# Reading a nanobody interface on a cyanobacterial coiled-coil protein

The target is a coiled coil domain-containing protein from Cyanobacteriota, possibly just one domain of it.

Target sequence: MTLQNEKRQVYQDKVKAQLDKFNAQIDEMKAKANQAKADTALEYNNKLEEIYTKRDAAQAKLEELQKASEQAWGEMQVGFEKAWKELNTAFESAVAKLK

Starting nanobody (VHH): QVQLQESGGGLVQSGGSLRLSCAASRNISLFPEMGWYRQAPGNQRELVASINFLDIKEYVDSVKGRFTISRDIAENTVYLQMNSLNPEDTAVYYCKGIDIEGDRPVDYWGKGTQVTVSS

Co-folded model of the target and the binder:
Amino acid sequence: MTLQNEKRQVYQDKVKAQLDKFNAQIDEMKAKANQAKADTALEYNNKLEEIYTKRDAAQAKLEELQKASEQAWGEMQVGFEKAWKELNTAFESAVAKLK
Amino acid sequence: QVQLQESGGGLVQSGGSLRLSCAASRNISLFPEMGWYRQAPGNQRELVASINFLDIKEYVDSVKGRFTISRDIAENTVYLQMNSLNPEDTAVYYCKGIDIEGDRPVDYWGKGTQVTVSS
Repeated sequence: MTLQNEKRQVYQDKVKAQLDKFNAQIDEMKAKANQAKADTALEYNNKLEEIYTKRDAAQAKLEELQKASEQAWGEMQVGFEKAWKELNTAFESAVAKLK
Repeated sequence: QVQLQESGGGLVQSGGSLRLSCAASRNISLFPEMGWYRQAPGNQRELVASINFLDIKEYVDSVKGRFTISRDIAENTVYLQMNSLNPEDTAVYYCKGIDIEGDRPVDYWGKGTQVTVSS
């Protein structure tokens, strides 16, 4: 494994760990939604649906990144980072709205 | 629109230390990458250190072991701890943030902070 391939593997491993952390936080939000009153529960569930969509998009981009050729890596990395930013933005919006 | 504001520069004796801060107007957890660059008179602006959203750090060889980049998400700030400073470290230090707008990386720069290391 070349030094560049090693750096790419470290990046992918850390991304995977970050997505696992988000999944745990999503589970916590889901539990709060199940305990909330109707109006608040609806708001939780709407935010969760947005987060699930962004999480699935980020996971798909990670899979593309894992398969990317050396020539395509940089472009796939930008695509993943966009999807990750959108996921993180959706999550922060949900946290700010929901207490 | 991202605003970056550096602080912590100044005059320091050779062998001394400084800590630079870069406060961002937006949540830095959303930036794929942030970093520090420096420019001495007559030279090109050069990378000093970078940190990405995964806390993966890179350093130019001349500062390895002496400088440490870090970030504090709660304070929305990126730091550069500079130890064992020498006169060759004298420069204006700039904070850089990289955001994704549309499908393209976009660079944002601070206005810079002067670091002067006397012998």

Numbering is sequential along each chain, with no antibody scheme applied. Every structure, gain, loss and tie described here is computed rather than measured.

The site spans two helical stretches of the target, K7 to Q18 and Q77 to E92. Y11, V15, F80 and W84 form a hydrophobic patch, with charged residues such as K14, E81, K82, K85 and E92 nearby. The binder's CDR2 covers the patch, CDR1 runs from target E81 to E92, and CDR3 meets target V78, K82 and K85.

Each candidate is built on the reference, the best design so far, which is initially the starting nanobody. All changes are to the binder.

## Candidate 1: K57T and I98T

K57T in CDR2 with I98T in CDR3 is predicted to be indistinguishable from the reference, which stays. Neither position holds a steady target contact before or after, which probably explains why losing a charge and a hydrophobic side chain matters so little.

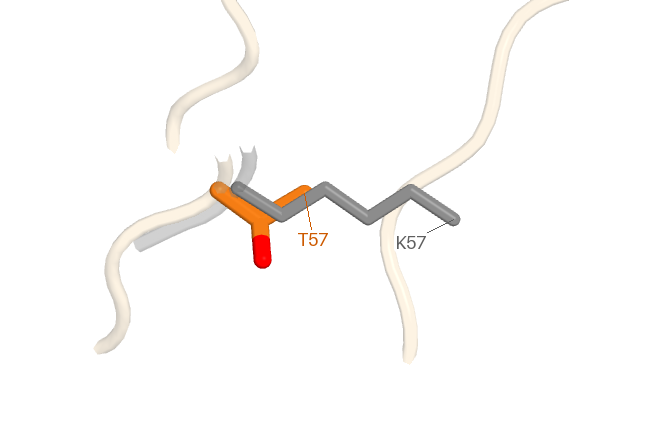
K57T, with no target residue near enough to draw; close-ups show old side chains in gray, new ones in orange and target residues in blue. These views use one predicted model apiece and draw its polar contacts as dashes; the text follows the consensus of the predictions, so the two can differ.

## Candidate 2: G102F

G102F in CDR3 shifts predicted binding sharply for the worse and is dropped. The glycine only grazes target K82, and with phenylalanine the complex cannot be modelled reliably. The loop may need glycine's backbone freedom, or lack room for a ring.

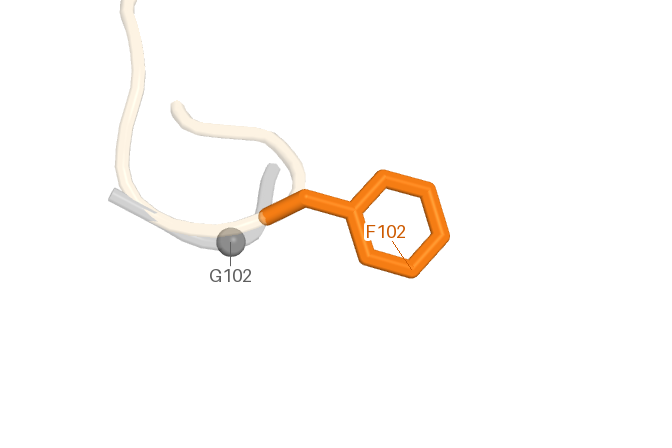
G102F, with no target residue close enough to be drawn.

## Candidate 3: P32L and F53Y

The binder bearing P32L in CDR1 and F53Y in CDR2 is expected to stick far worse, and is set aside. P32 rests against target E81, while F53 nestles among target Y11, F80, E81 and W84. No dependable pose emerges. A hydroxyl could be costly to bury in that patch, but replacing the proline may also contribute.

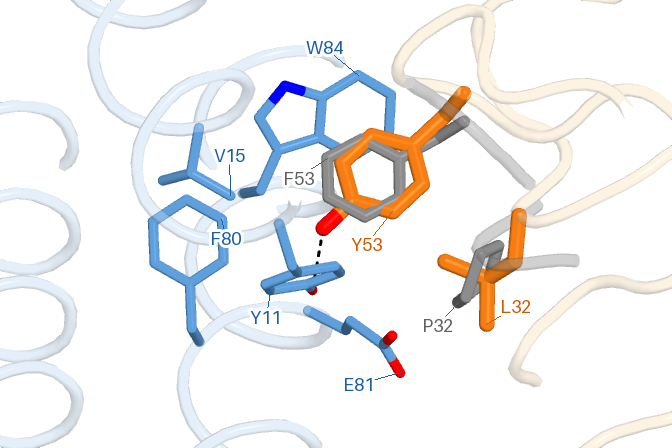
F53Y and P32L with target Y11, V15, F80, E81 and W84.

## Candidate 4: S29I and L54V

S29I in CDR1 with L54V in CDR2 is modelled as about level, so the reference stands. Isoleucine gives up serine's hydrogen bond to target E92 and only brushes the surface. V54 keeps target K14 and V15 and trades Y11 for Q18, while binder F53 gains target V15 and binder I56 gains target V10. Better packing may offset the lost bond.

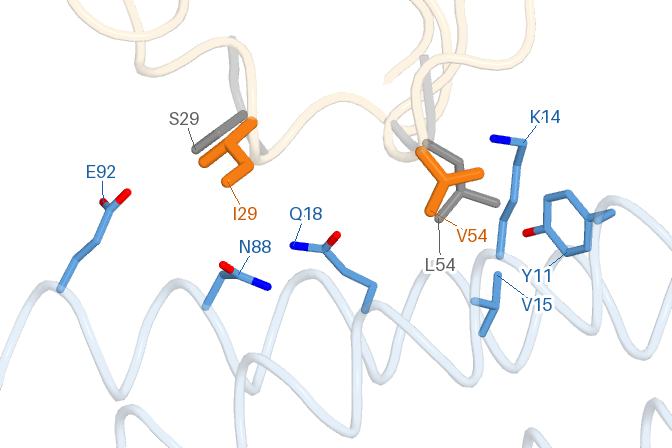
L54V and S29I with target Y11, K14, V15, Q18, N88 and E92.

## Candidate 5: N52L

N52L in CDR2 weakens predicted binding greatly and is not kept. Asparagine scarcely touches target Y11, and leucine yields no trustworthy pose, so the contacts explain little. Perhaps the amide helps shape the loop that presents binder F53.

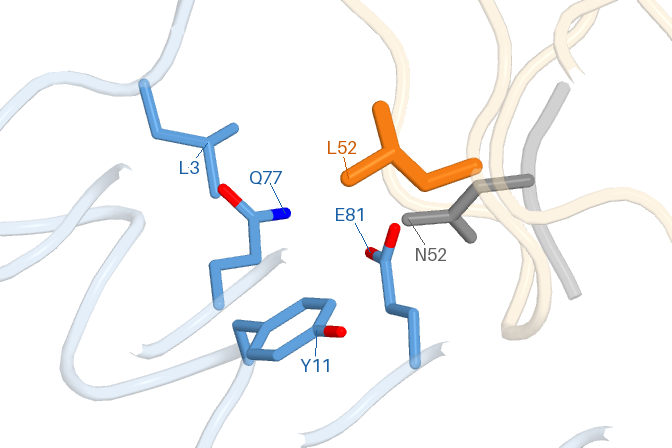
N52L with target L3, Y11, Q77 and E81.

## Candidate 6: N27R and P32R

With N27R and P32R, both in CDR1, the binder is expected to stick better and becomes the reference. R32 keeps proline's packing against target E81 and adds a salt bridge to it. R27 loses asparagine's hydrogen bond and only skims target E92. Binder I100 gains target V78, while binder I56 slips off target Y11. The new charge pair is a plausible cause, though neither change is isolated.

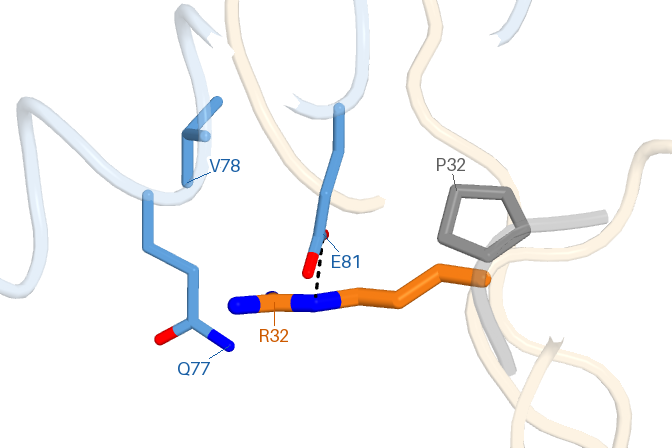
P32R with target Q77, V78 and E81.

## Candidate 7: S29A and I100V

S29A in CDR1 with I100V in CDR3 is predicted to be far looser and is discarded. Alanine removes the hydroxyl that bonds to target E92, and valine shortens a side chain lying against target V78 and K82. No reliable pose remains. Candidate 4 tolerates losing the serine, which casts some suspicion on valine without settling the matter.

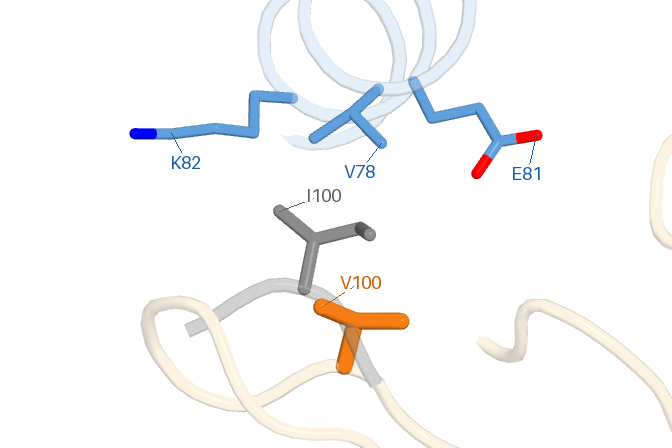
I100V with target V78, E81 and K82.

## Candidate 8: L54V and D99E

L54V in CDR2 and D99E in CDR3 shift computed binding favorably, and both enter the reference. The longer glutamate keeps the salt bridge to target K85 and also lies against that lysine. V54 holds target K14 and V15 but releases Y11, which binder I56 regains; binder F53 adds target V15. Since L54V also appears in a tie, E99 may be the larger contributor, but it is not tested alone.

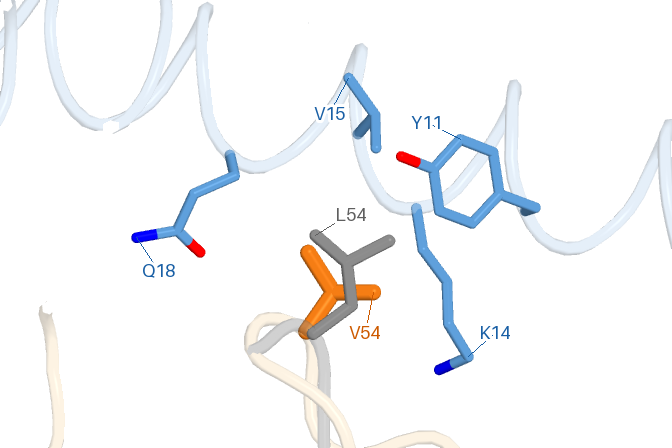
L54V with target Y11, K14, V15 and Q18.

## Candidate 9: F53V and E99G

The binder carrying F53V in CDR2 and E99G in CDR3 is predicted to hold far worse, leaving the reference in place. These changes remove the ring that fills the target's hydrophobic patch and the acid paired with target K85. The pose becomes too uncertain to read, and either loss could be responsible.

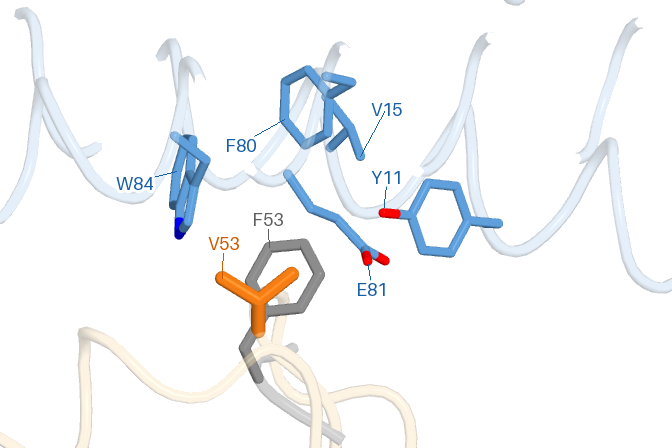
F53V with target Y11, V15, F80, E81 and W84.

## Candidate 10: I56G and E99D

I56G in CDR2 with E99D in CDR3 is modelled as much looser and goes no further. Isoleucine covers target Y11 and K14, whereas glycine hardly reaches K14. Aspartate still pairs with target K85 but no longer packs along it. With the salt bridge intact, lost nonpolar contact is the likely cost.

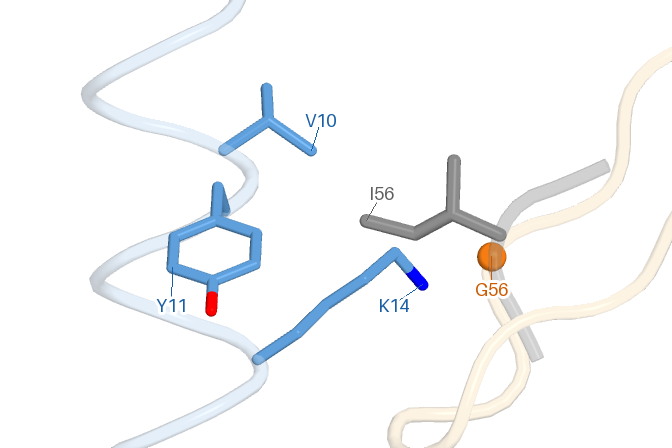
I56G with target V10, Y11 and K14.

## Candidate 11: I100L

I100L in CDR3 shifts predicted binding unfavorably, so isoleucine stays. Leucine keeps target V78 and the backbone hydrogen bond to target K85, but exchanges K82 for E81. Binder S29 gains a hydrogen bond to target N88. The two side chains are isomers, so shape appears to matter here.

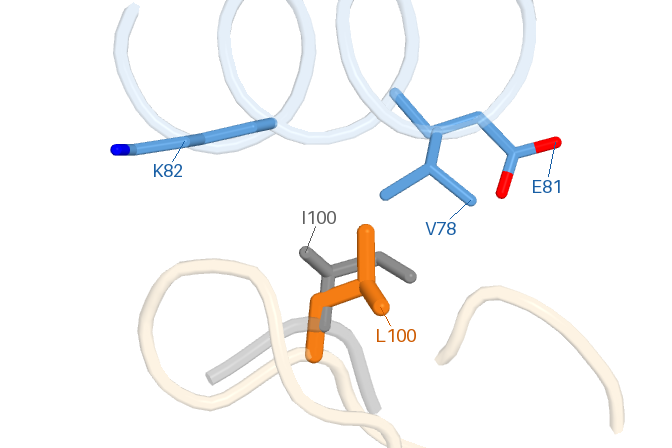
I100L with target V78, E81 and K82.

## Candidate 12: V54T and I100L

With V54T in CDR2 and I100L in CDR3, the binder is expected to stick far worse, and neither is kept. T54 touches target K14 and V15, as valine does. L100 keeps its backbone bond but trades target V78 and K82 for E81, while binder R27 gains a salt bridge to target E92. The drop exceeds that of I100L alone, suggesting that a hydroxyl suits position 54 poorly.

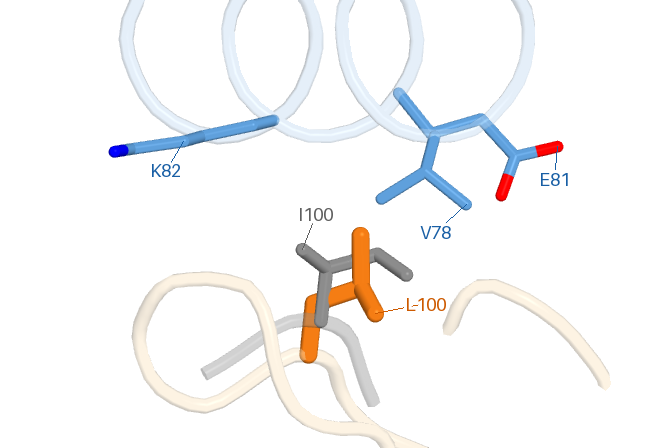
I100L with target V78, E81 and K82.

## Candidate 13: L30N

L30N in CDR1 is predicted to be tighter and joins the reference. Leucine simply leans on target K85 and N88; asparagine keeps the K85 contact and hydrogen-bonds to target N88 and T89. Nearby, binder S29 bonds to target N88, binder R27 pairs with target E92, and binder R26 no longer sits close to the like-charged target K85. An amide seems the better match for this polar stretch.

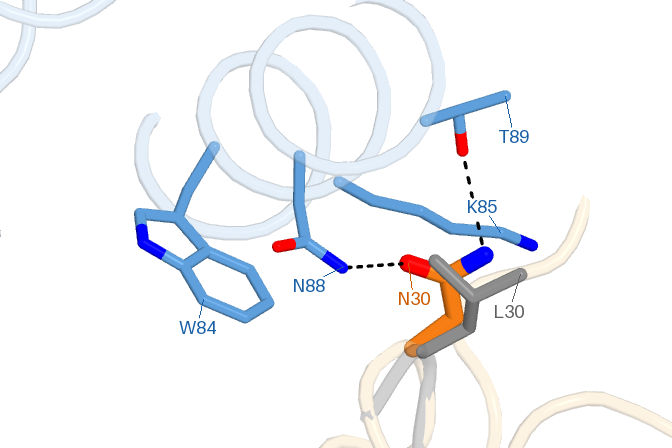
L30N with target W84, K85, N88 and T89.

## Candidate 14: E99D and I100W

E99D and I100W, both in CDR3, lower computed binding steeply and are dropped. Tryptophan spreads over target V78, E81, K82 and K85, but the backbone hydrogen bond to K85 disappears, and D99 loses steady contact with the target. Aspartate reaches K85 in earlier designs, so the bulky ring may be displacing the loop.

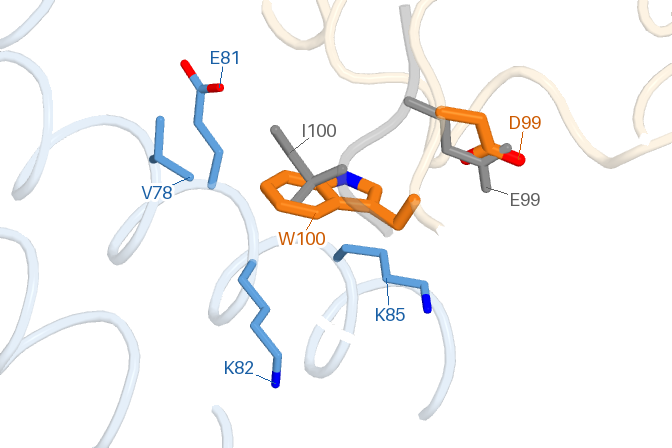
I100W and E99D with target V78, E81, K82 and K85.

## Candidate 15: R32K

The binder bearing R32K in CDR1 is expected to stick about as well as the reference, which keeps arginine. Lysine preserves both the packing and the salt bridge with target E81, so either long, positive side chain seems to serve. Added contacts, including binder E58 pairing with target K7, bring no clear benefit.

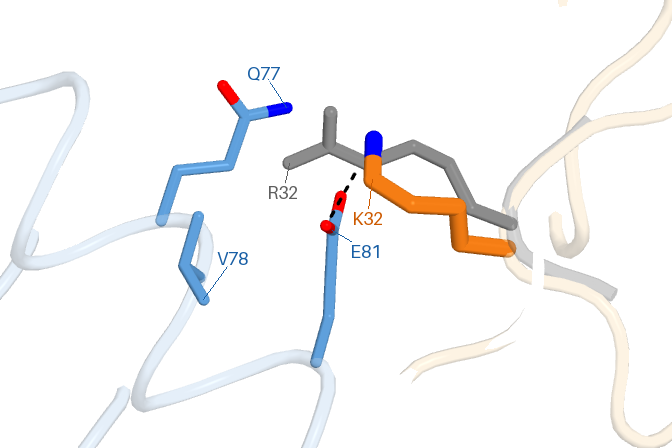
R32K with target Q77, V78 and E81.

## Candidate 16: G102W and D103V

G102W with D103V in CDR3 is predicted to be far looser and is not retained. Valine removes the acid that pairs with target K82, and no credible pose is found. As in candidate 2, a ring replaces the glycine, which might be enough by itself.

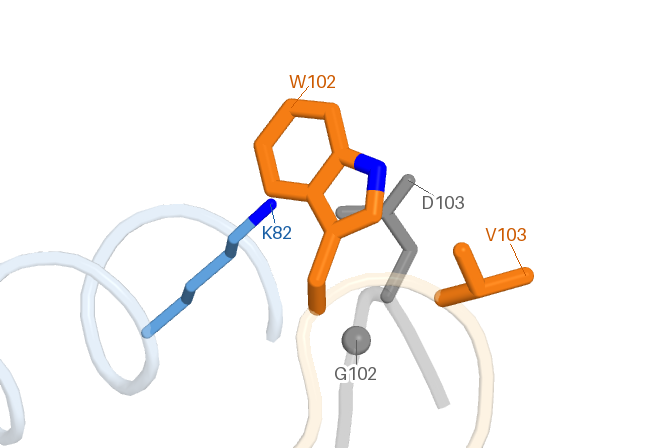
D103V and G102W laid onto the earlier design's pose, with target K82.

## Candidate 17: R27Y and N30T

R27Y and N30T in CDR1 move modelled binding strongly downward, so the reference holds. Tyrosine touches target E92 but cannot replace arginine's salt bridge. Threonine keeps target K85 without asparagine's hydrogen bonds to N88 and T89, and binder S29 also loses target N88. The loop's polar network probably suffers from both sides.

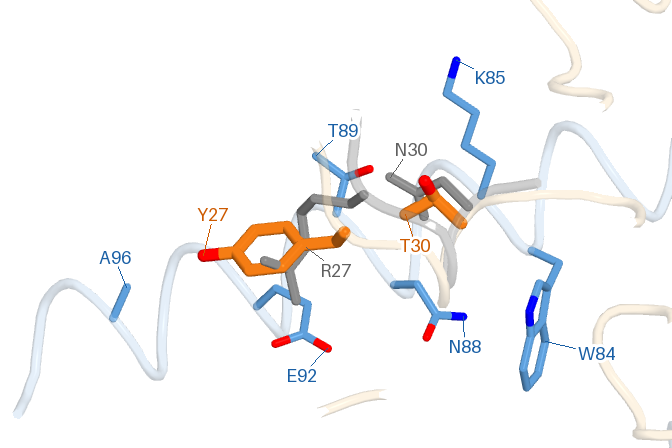
N30T and R27Y with target W84, K85, N88, T89, E92 and A96.

## Candidate 18: S29R

With S29R in CDR1, the binder is predicted to stick far worse, and serine stays. Arginine forms a salt bridge with target E92 and lies against N88, replacing serine's hydrogen bonds to both. Binder N30 also loses its bond to target T89. The long side chain may unsettle its neighbors, outweighing the charge pair and new CDR2 contacts with target K7 and V10.

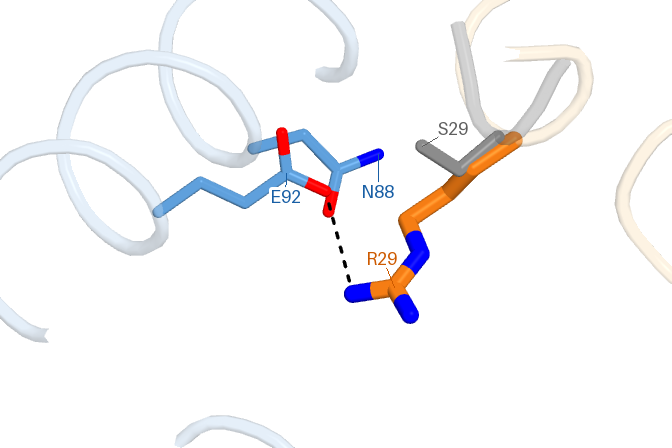
S29R with target N88 and E92.

## Candidate 19: I56D

I56D in CDR2 is modelled as much looser and is left behind. Aspartate gains a salt bridge to target K14 but abandons Y11. Together with candidate 10, this suggests that nonpolar cover at the edge of the patch is worth more than an exposed charge pair.

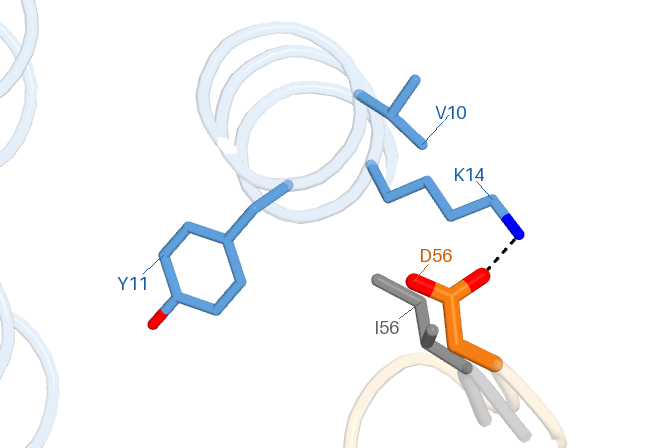
I56D with target V10, Y11 and K14.

## What this target wants

The best design is candidate 13, which carries N27R, L30N, P32R, L54V and D99E. It is predicted to bind far better than the start, with a confidently modelled interface.

Final sequence: QVQLQESGGGLVQSGGSLRLSCAASRRISNFREMGWYRQAPGNQRELVASINFVDIKEYVDSVKGRFTISRDIAENTVYLQMNSLNPEDTAVYYCKGIEIEGDRPVDYWGKGTQVTVSS

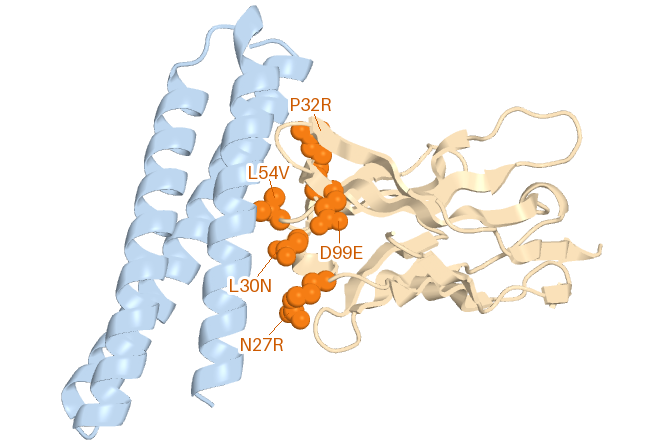
The final complex, with the target in pale blue, the binder in pale orange and side chains that differ from the start as orange spheres.

In CDR2, the predictions favor nonpolar side chains: F53 in the target's patch of Y11, V15, F80 and W84, flanked by V54 and I56.

In CDR1, they favor positive and polar ones: arginine or lysine at 32 for target E81, R27 for target E92, and S29 and N30 for hydrogen bonds around target N88. Position 30 is the one gain traced to a single change.

In CDR3, they favor the acids E99 and D103 facing target K85 and K82, with I100 fitting against target V78 and K82 while its backbone bonds to K85.

They disfavor rings at binder 102, leucine at 52, replacing I100, and polar groups at 54 or 56. They also argue against buying a salt bridge at the expense of existing packing or hydrogen bonds, as S29R and I56D do.